Antibody Fv mutations against a biotin/lipoyl-containing protein

One glutamate dominated the binding site on the target, a biotin/lipoyl-containing protein from Desulfobacterales, and both chains of the antibody Fv converged on it. All structures and effects described here were computed, and none was measured experimentally.

Target: PKAPSAAPKAAVAAPRPVSAVGTGTVAAPIPGLILKINVAVGDTVTAGQTVAIMEAMKMENNLTCAVSGVVQEIRVQKGSEVATGDVIMIIA

Starting Fv: VH: EVKLVESGGGLVKPGGSLKLSCAASGFTLSDHSMSWIRQTPEKRLEWVATIFARSSNAYYPDSVKGRFTISKDNARNTLYLQMSSLRSGDTALYYCTRRGKYELAIDVWGQGTTVTVSS VL: DVLMTQTPLSLPVSLGDQASISCRSSQSLVDSDGDNYLEWYLQKPGQSPKLLIYKGSNRFSGVPDRFSGSGSGTDFTLKISRVEAEDLGVYYCFQSFHFPKTFGSGTKLEIK

Residues are numbered sequentially along each chain, and those without a VH or VL label belong to the target. The glutamate, Glu81, formed salt bridges with VH Arg99 and VL Lys101 and a hydrogen bond with VH Ser33. CDR-H2 lay along the stretch from Glu81 to Asp86, while VL covered Leu33 and Leu35 and reached Lys58 and Lys78. Each mutant was built on, and compared with, the best design so far, called the parent.

Mutant 1. VL Tyr37Glu, Phe97His and Phe99Tyr changed three aromatic residues. VL Tyr37 had rested on Leu33, VL Phe97 on Leu33, Leu35 and Glu55, and VL Phe99 on Gly32 and Glu81. The predicted verdict was a large loss. No reliable bound arrangement emerged. Polar groups probably made poor partners for the two leucines, although the three effects could not be separated.

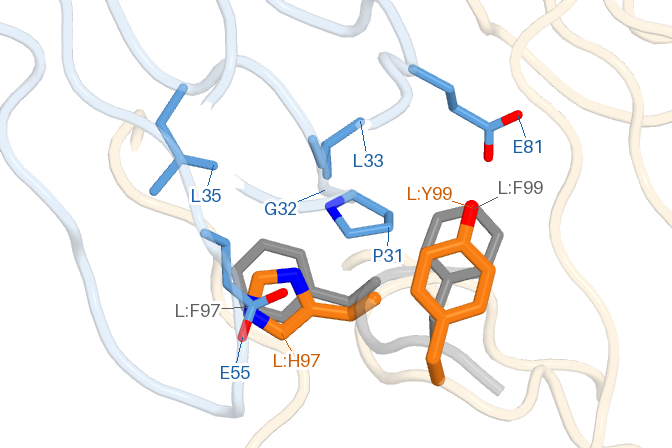
VL Phe99Tyr and Phe97His overlaid on the parent's pose near Gly32, Leu33, Leu35 and Glu81, with old side chains gray, new ones orange and target residues blue. These views use one predicted model apiece and draw its polar contacts as dashes; some don't hold up in repeat predictions, and the text doesn't count them.

Mutant 2. VH Ser33His replaced a hydrogen-bond partner of Glu81, VL Ser96Tyr enlarged a residue that grazed Leu33, and VL Phe97Trp enlarged the ring over both leucines. Predicted affinity turned out much lower. The Fv could not be placed with confidence, perhaps because the added bulk crowded the interface.

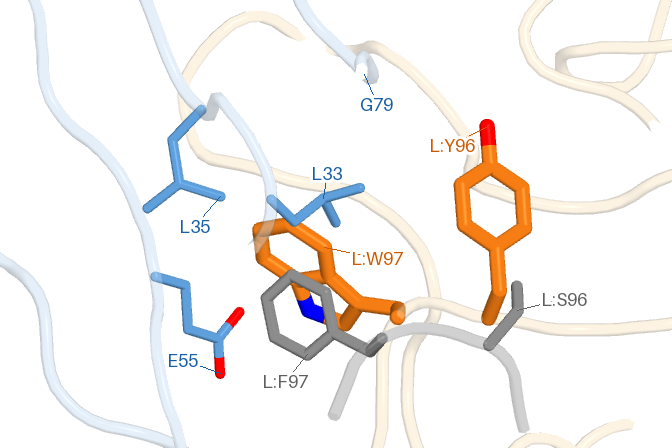
VL Phe97Trp and Ser96Tyr with Leu33, Leu35, Glu55 and Gly79.

Mutant 3. VL Gln27Asp altered a CDR-L1 residue that lay against Lys58. According to the model, it likely had little effect on binding, and the parent was kept. The aspartate preserved the contact and added a salt bridge to Lys58. The cost of drawing both charges away from water may have offset their attraction.

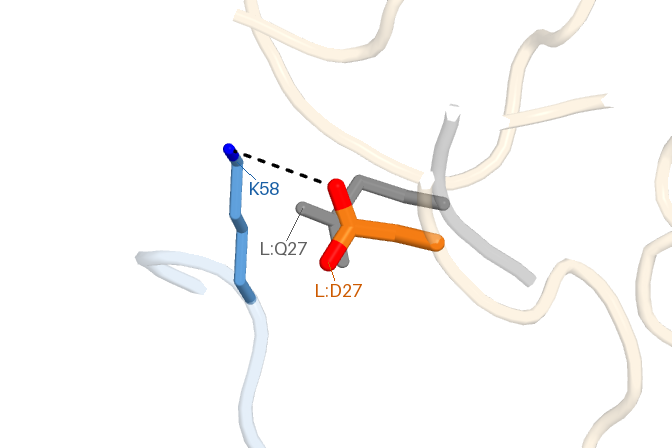
VL Gln27Asp beside Lys58.

Mutant 4. VH Phe52Ile and Tyr59Phe were combined with VL Gln27Asp. VH Phe52 had covered Glu81, Val82 and Ala83, VH Tyr59 had touched Pro31, and VL Gln27 had touched Lys58. Together the mutations yielded a much tighter predicted binder, which became the parent. All three positions kept their partners, and the Lys58 salt bridge formed again. VH Asn57 shifted its packing from Ala83 to Asp86, and VL Phe99 reached Pro31. Since VL Gln27Asp alone had been neutral, the VH pair probably supplied the gain, perhaps through a closer nonpolar fit.

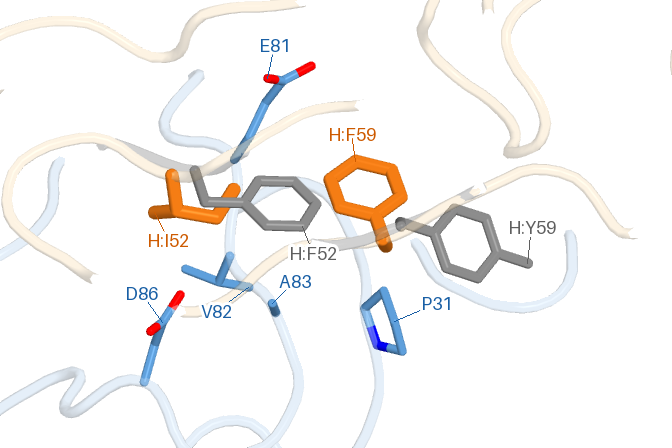
VH Phe52Ile and Tyr59Phe with Pro31, Glu81, Val82, Ala83 and Asp86.

Mutant 5. VH Thr50Asn changed a residue at the fringe of Glu81, while VL Tyr37Val and Phe97Arg replaced both rings on Leu33. Modelled binding trailed far behind that of the parent. The complex was too uncertain to read, but lost aromatic surface and a charge beside the leucines were plausible causes.

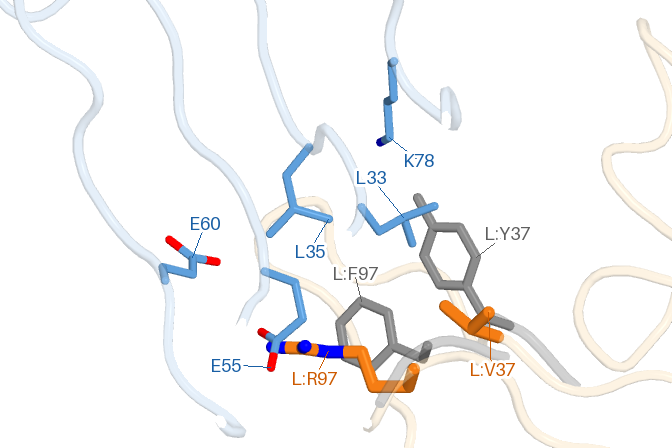
VL Phe97Arg and Tyr37Val overlaid on the parent's pose near Leu33, Leu35, Glu55 and Lys78.

Mutant 6. VH Asn57Val removed an amide that hydrogen-bonded to Asp86 and the backbone of Thr84. The computed verdict was a large loss, with no dependable binding geometry. A valine side chain can make neither bond, which suggested that this edge of the site needed a polar partner.

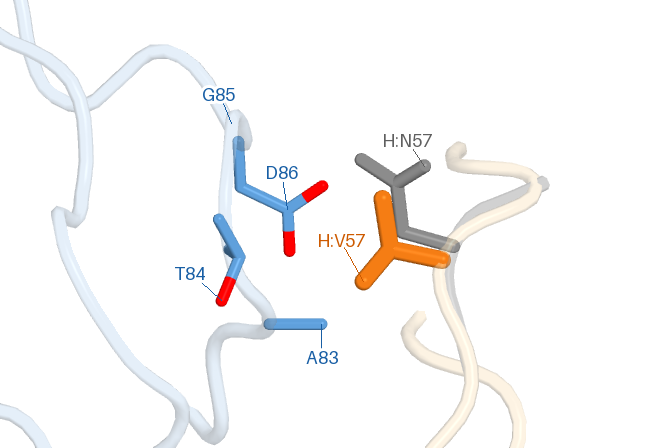
VH Asn57Val overlaid on the parent's pose beside Ala83, Thr84, Gly85 and Asp86.

Mutant 7. VH Tyr102Ile changed a CDR-H3 residue that had no consistent contact with the target. Predicted affinity turned out higher, and the mutation was carried forward. The isoleucine made no consistent contact either, so the contacts did not explain the gain.

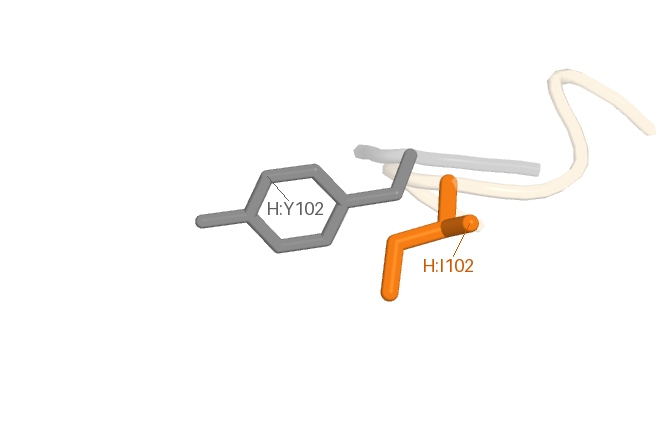
VH Tyr102Ile, with no target residue near enough to be drawn.

Mutant 8. VL Asp27Gln reverted the salt-bridge partner of Lys58, and VL Phe99Tyr added a hydroxyl to the ring against Pro31, Gly32 and Glu81. The model indicated that the pair likely diminished binding greatly. The glutamine still touched Lys58 without the salt bridge, while the tyrosine stayed on Pro31 and Gly32 and hydrogen-bonded to Glu81. Because VL position 27 had mattered little in mutant 3, suspicion fell on the hydroxyl, which may have intruded on an already well-partnered glutamate.

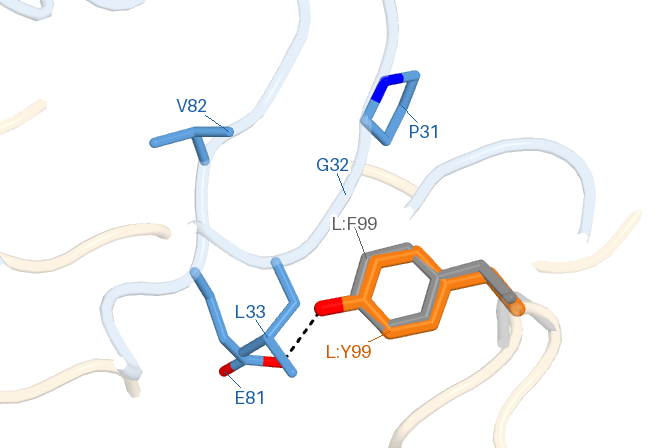
VL Phe99Tyr with Pro31, Gly32, Leu33, Glu81 and Val82.

Mutant 9. VL Asp35Val replaced one of three aspartates paired with Lys78, and VL Tyr37Trp and Phe97Met changed the cover over the leucines. Applied to the parent, they yielded a looser predicted binder. The valine merely leaned on Lys78, the tryptophan touched Leu33 and Gly79, and the methionine kept Glu55 but left both leucines. The hydrogen bond from VH Ser33 to Glu81 also disappeared. Any of these lost interactions could have contributed.

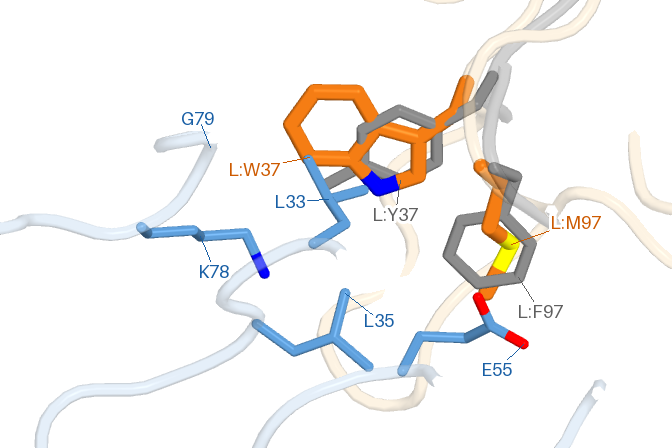
VL Phe97Met and Tyr37Trp with Leu33, Leu35, Glu55, Lys78 and Gly79.

Mutant 10. VH Phe59Trp enlarged the ring on Pro31, VL Ser32Leu changed a residue that brushed Glu60, and VL Asp35Ser took away a charge paired with Lys78. Predicted binding fell far short of the parent's, and no clear docking position was found. Crowding near Pro31 or weaker attraction to Lys78 may have been responsible.

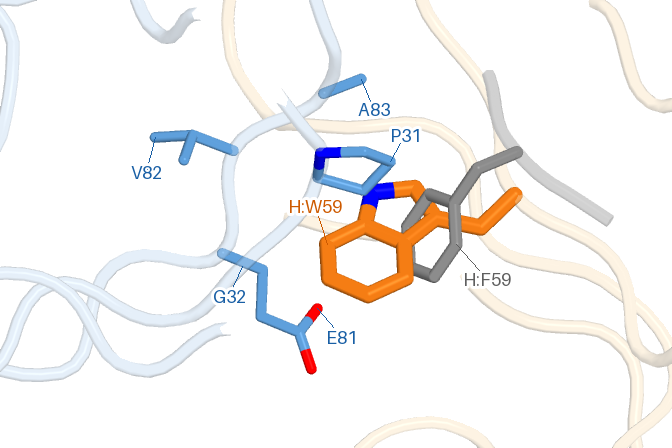
VH Phe59Trp with Pro31, Gly32, Glu81, Val82 and Ala83.

Mutant 11. VL Phe97Asn alone replaced the ring spanning Leu33, Leu35 and Glu55. The model's verdict was a large loss. It gave no trustworthy complex, presumably because a short amide could not cover the leucines. This isolated the importance of a position previously changed only in combinations.

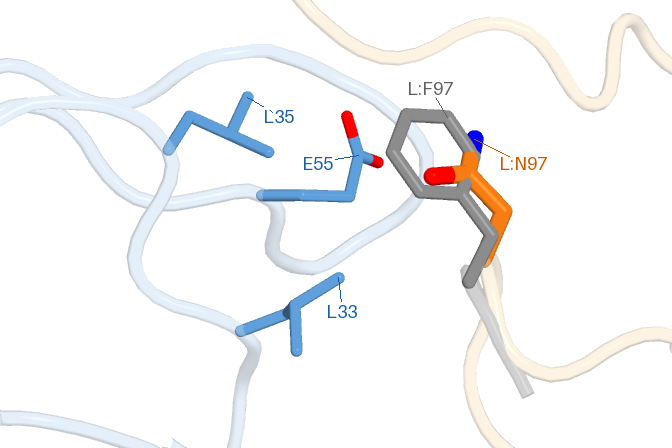
VL Phe97Asn overlaid on the parent's pose near Leu33, Leu35 and Glu55.

Mutant 12. VH Ser33Asp, VH Phe59Tyr and VL Tyr37Trp altered residues contacting Glu81, Pro31 and Leu33, respectively. Computed affinity came out much lower, and the new contacts could not be assigned. Repulsion between the aspartate and Glu81 was a reasonable suspect, though either aromatic change could have added to the loss.

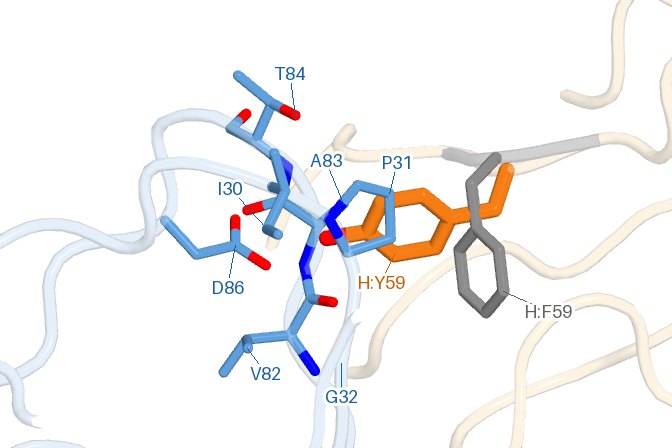
VH Phe59Tyr overlaid on the parent's pose near Pro31, Gly32, Val82 and Ala83.

Mutant 13. VL Phe99Ser removed the ring against Pro31, Gly32 and Glu81, and VL Lys101Pro removed a salt-bridge partner of Glu81. By the model's account, the pair likely weakened binding severely. The bound orientation was uncertain. Glu81 stood to lose two neighbours at once, and proline may also have distorted CDR-L3.

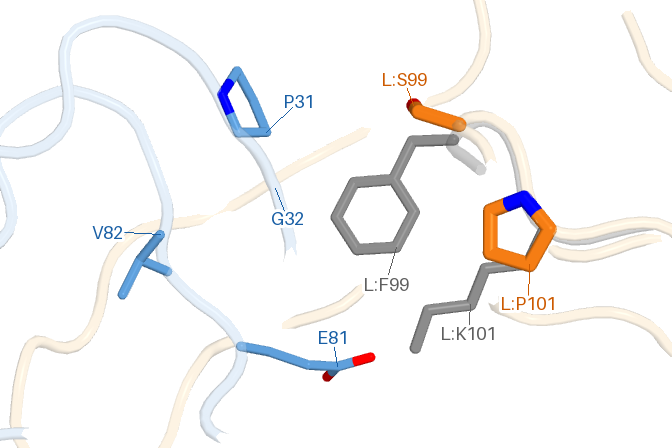
VL Phe99Ser and Lys101Pro overlaid on the parent's pose near Pro31, Gly32, Glu81 and Val82.

Mutant 14. VH Ser33Arg and Asn57Lys replaced hydrogen-bond partners of Glu81 and Asp86, and VL Asp33Ile replaced a salt-bridge partner of Lys78. The combination yielded a much looser predicted binder with no well-defined placement. Although the new positive charges complemented the target's acids, the long side chains may not have fitted where short ones had bonded. The lost charge beside Lys78 was another possible cause.

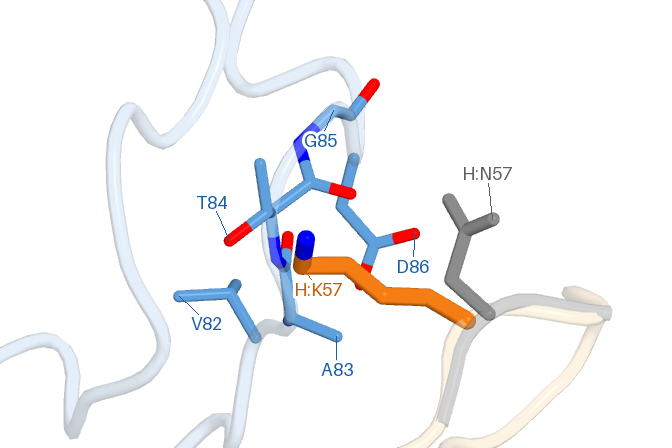
VH Asn57Lys overlaid on the parent's pose beside Ala83, Thr84, Gly85 and Asp86.

Mutant 15. VH Phe59Tyr alone restored the hydroxyl to the ring on Pro31. Modelled binding lagged far behind the parent's. The tyrosine kept Pro31 and gained a hydrogen bond to Glu81, while VL Asp27 lost its packing against Lys58. As in mutant 8, an extra bond to Glu81 accompanied a loss, possibly because burying the hydroxyl cost more than the bond returned. The result also supported a role for VH Tyr59Phe in mutant 4.

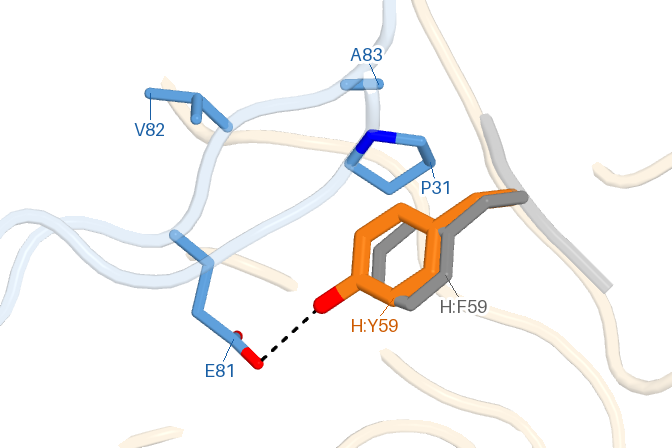
VH Phe59Tyr with Pro31, Glu81, Val82 and Ala83.

Mutant 16. VH Thr50Ser trimmed a residue in marginal contact with Glu81, and VH Ile52Pro changed the one lying on Glu81, Val82 and Ala83. The predicted verdict was a gain, and both were kept. Each new residue retained the old contacts. Nearby, VH Phe59 reached Ala83, and VH Asn57 gave up packing on Asp86 while recovering a hydrogen bond to the Thr84 backbone that had lapsed in the parent. The smaller residues may have let CDR-H2 settle better, but neither was tested alone.

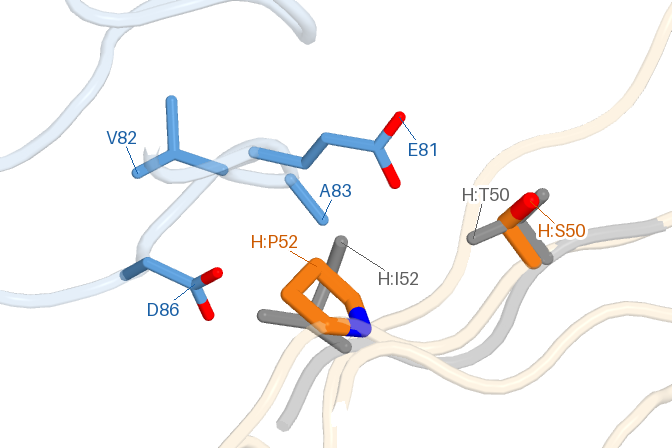
VH Ile52Pro and Thr50Ser with Glu81, Val82, Ala83 and Asp86.

Mutant 16 was the best design overall, with a confidently modelled interface and far better predicted binding than the starting Fv. It carried VH Thr50Ser, Phe52Pro, Tyr59Phe and Tyr102Ile, together with VL Gln27Asp.

Final Fv: VH: EVKLVESGGGLVKPGGSLKLSCAASGFTLSDHSMSWIRQTPEKRLEWVASIPARSSNAFYPDSVKGRFTISKDNARNTLYLQMSSLRSGDTALYYCTRRGKIELAIDVWGQGTTVTVSS VL: DVLMTQTPLSLPVSLGDQASISCRSSDSLVDSDGDNYLEWYLQKPGQSPKLLIYKGSNRFSGVPDRFSGSGSGTDFTLKISRVEAEDLGVYYCFQSFHFPKTFGSGTKLEIK

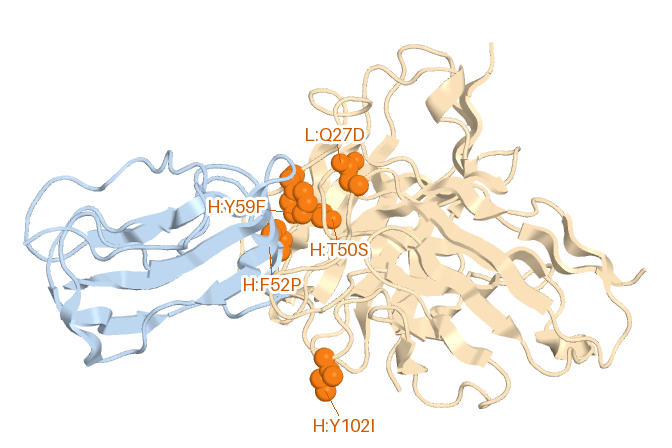
The whole final complex, with the target pale blue, the binder pale orange and side chains that differ from the start as orange spheres.

For this target, the predictions favored a binder that met Glu81 with two positive charges, VH Arg99 and VL Lys101, and the small hydrogen-bond donor VH Ser33. Around that centre they favored phenylalanine at VH 59 and VL 99 near Pro31, and at VL 97 over Leu33 and Leu35. VH Asn57 supplied a short polar partner for Thr84 and Asp86. Single mutations supported VH Asn57, VH Phe59 and VL Phe97 directly, whereas the others were changed only in combination or, for VH Arg99, never.

The best design also retained VL Tyr37 on Leu33 and VL Asp31, Asp33 and Asp35 around Lys78. Compact residues at VH 50 and 52 were favored as a pair, as was isoleucine at VH 102, while the added salt bridge to Lys58 made little difference alone. The predictions argued against polar replacements over the leucines, bulky or charged residues at VH 33, and loss of the VH 57 amide. They also disfavored tyrosine at VH 59 and probably VL 99, even though each gained a hydrogen bond to Glu81.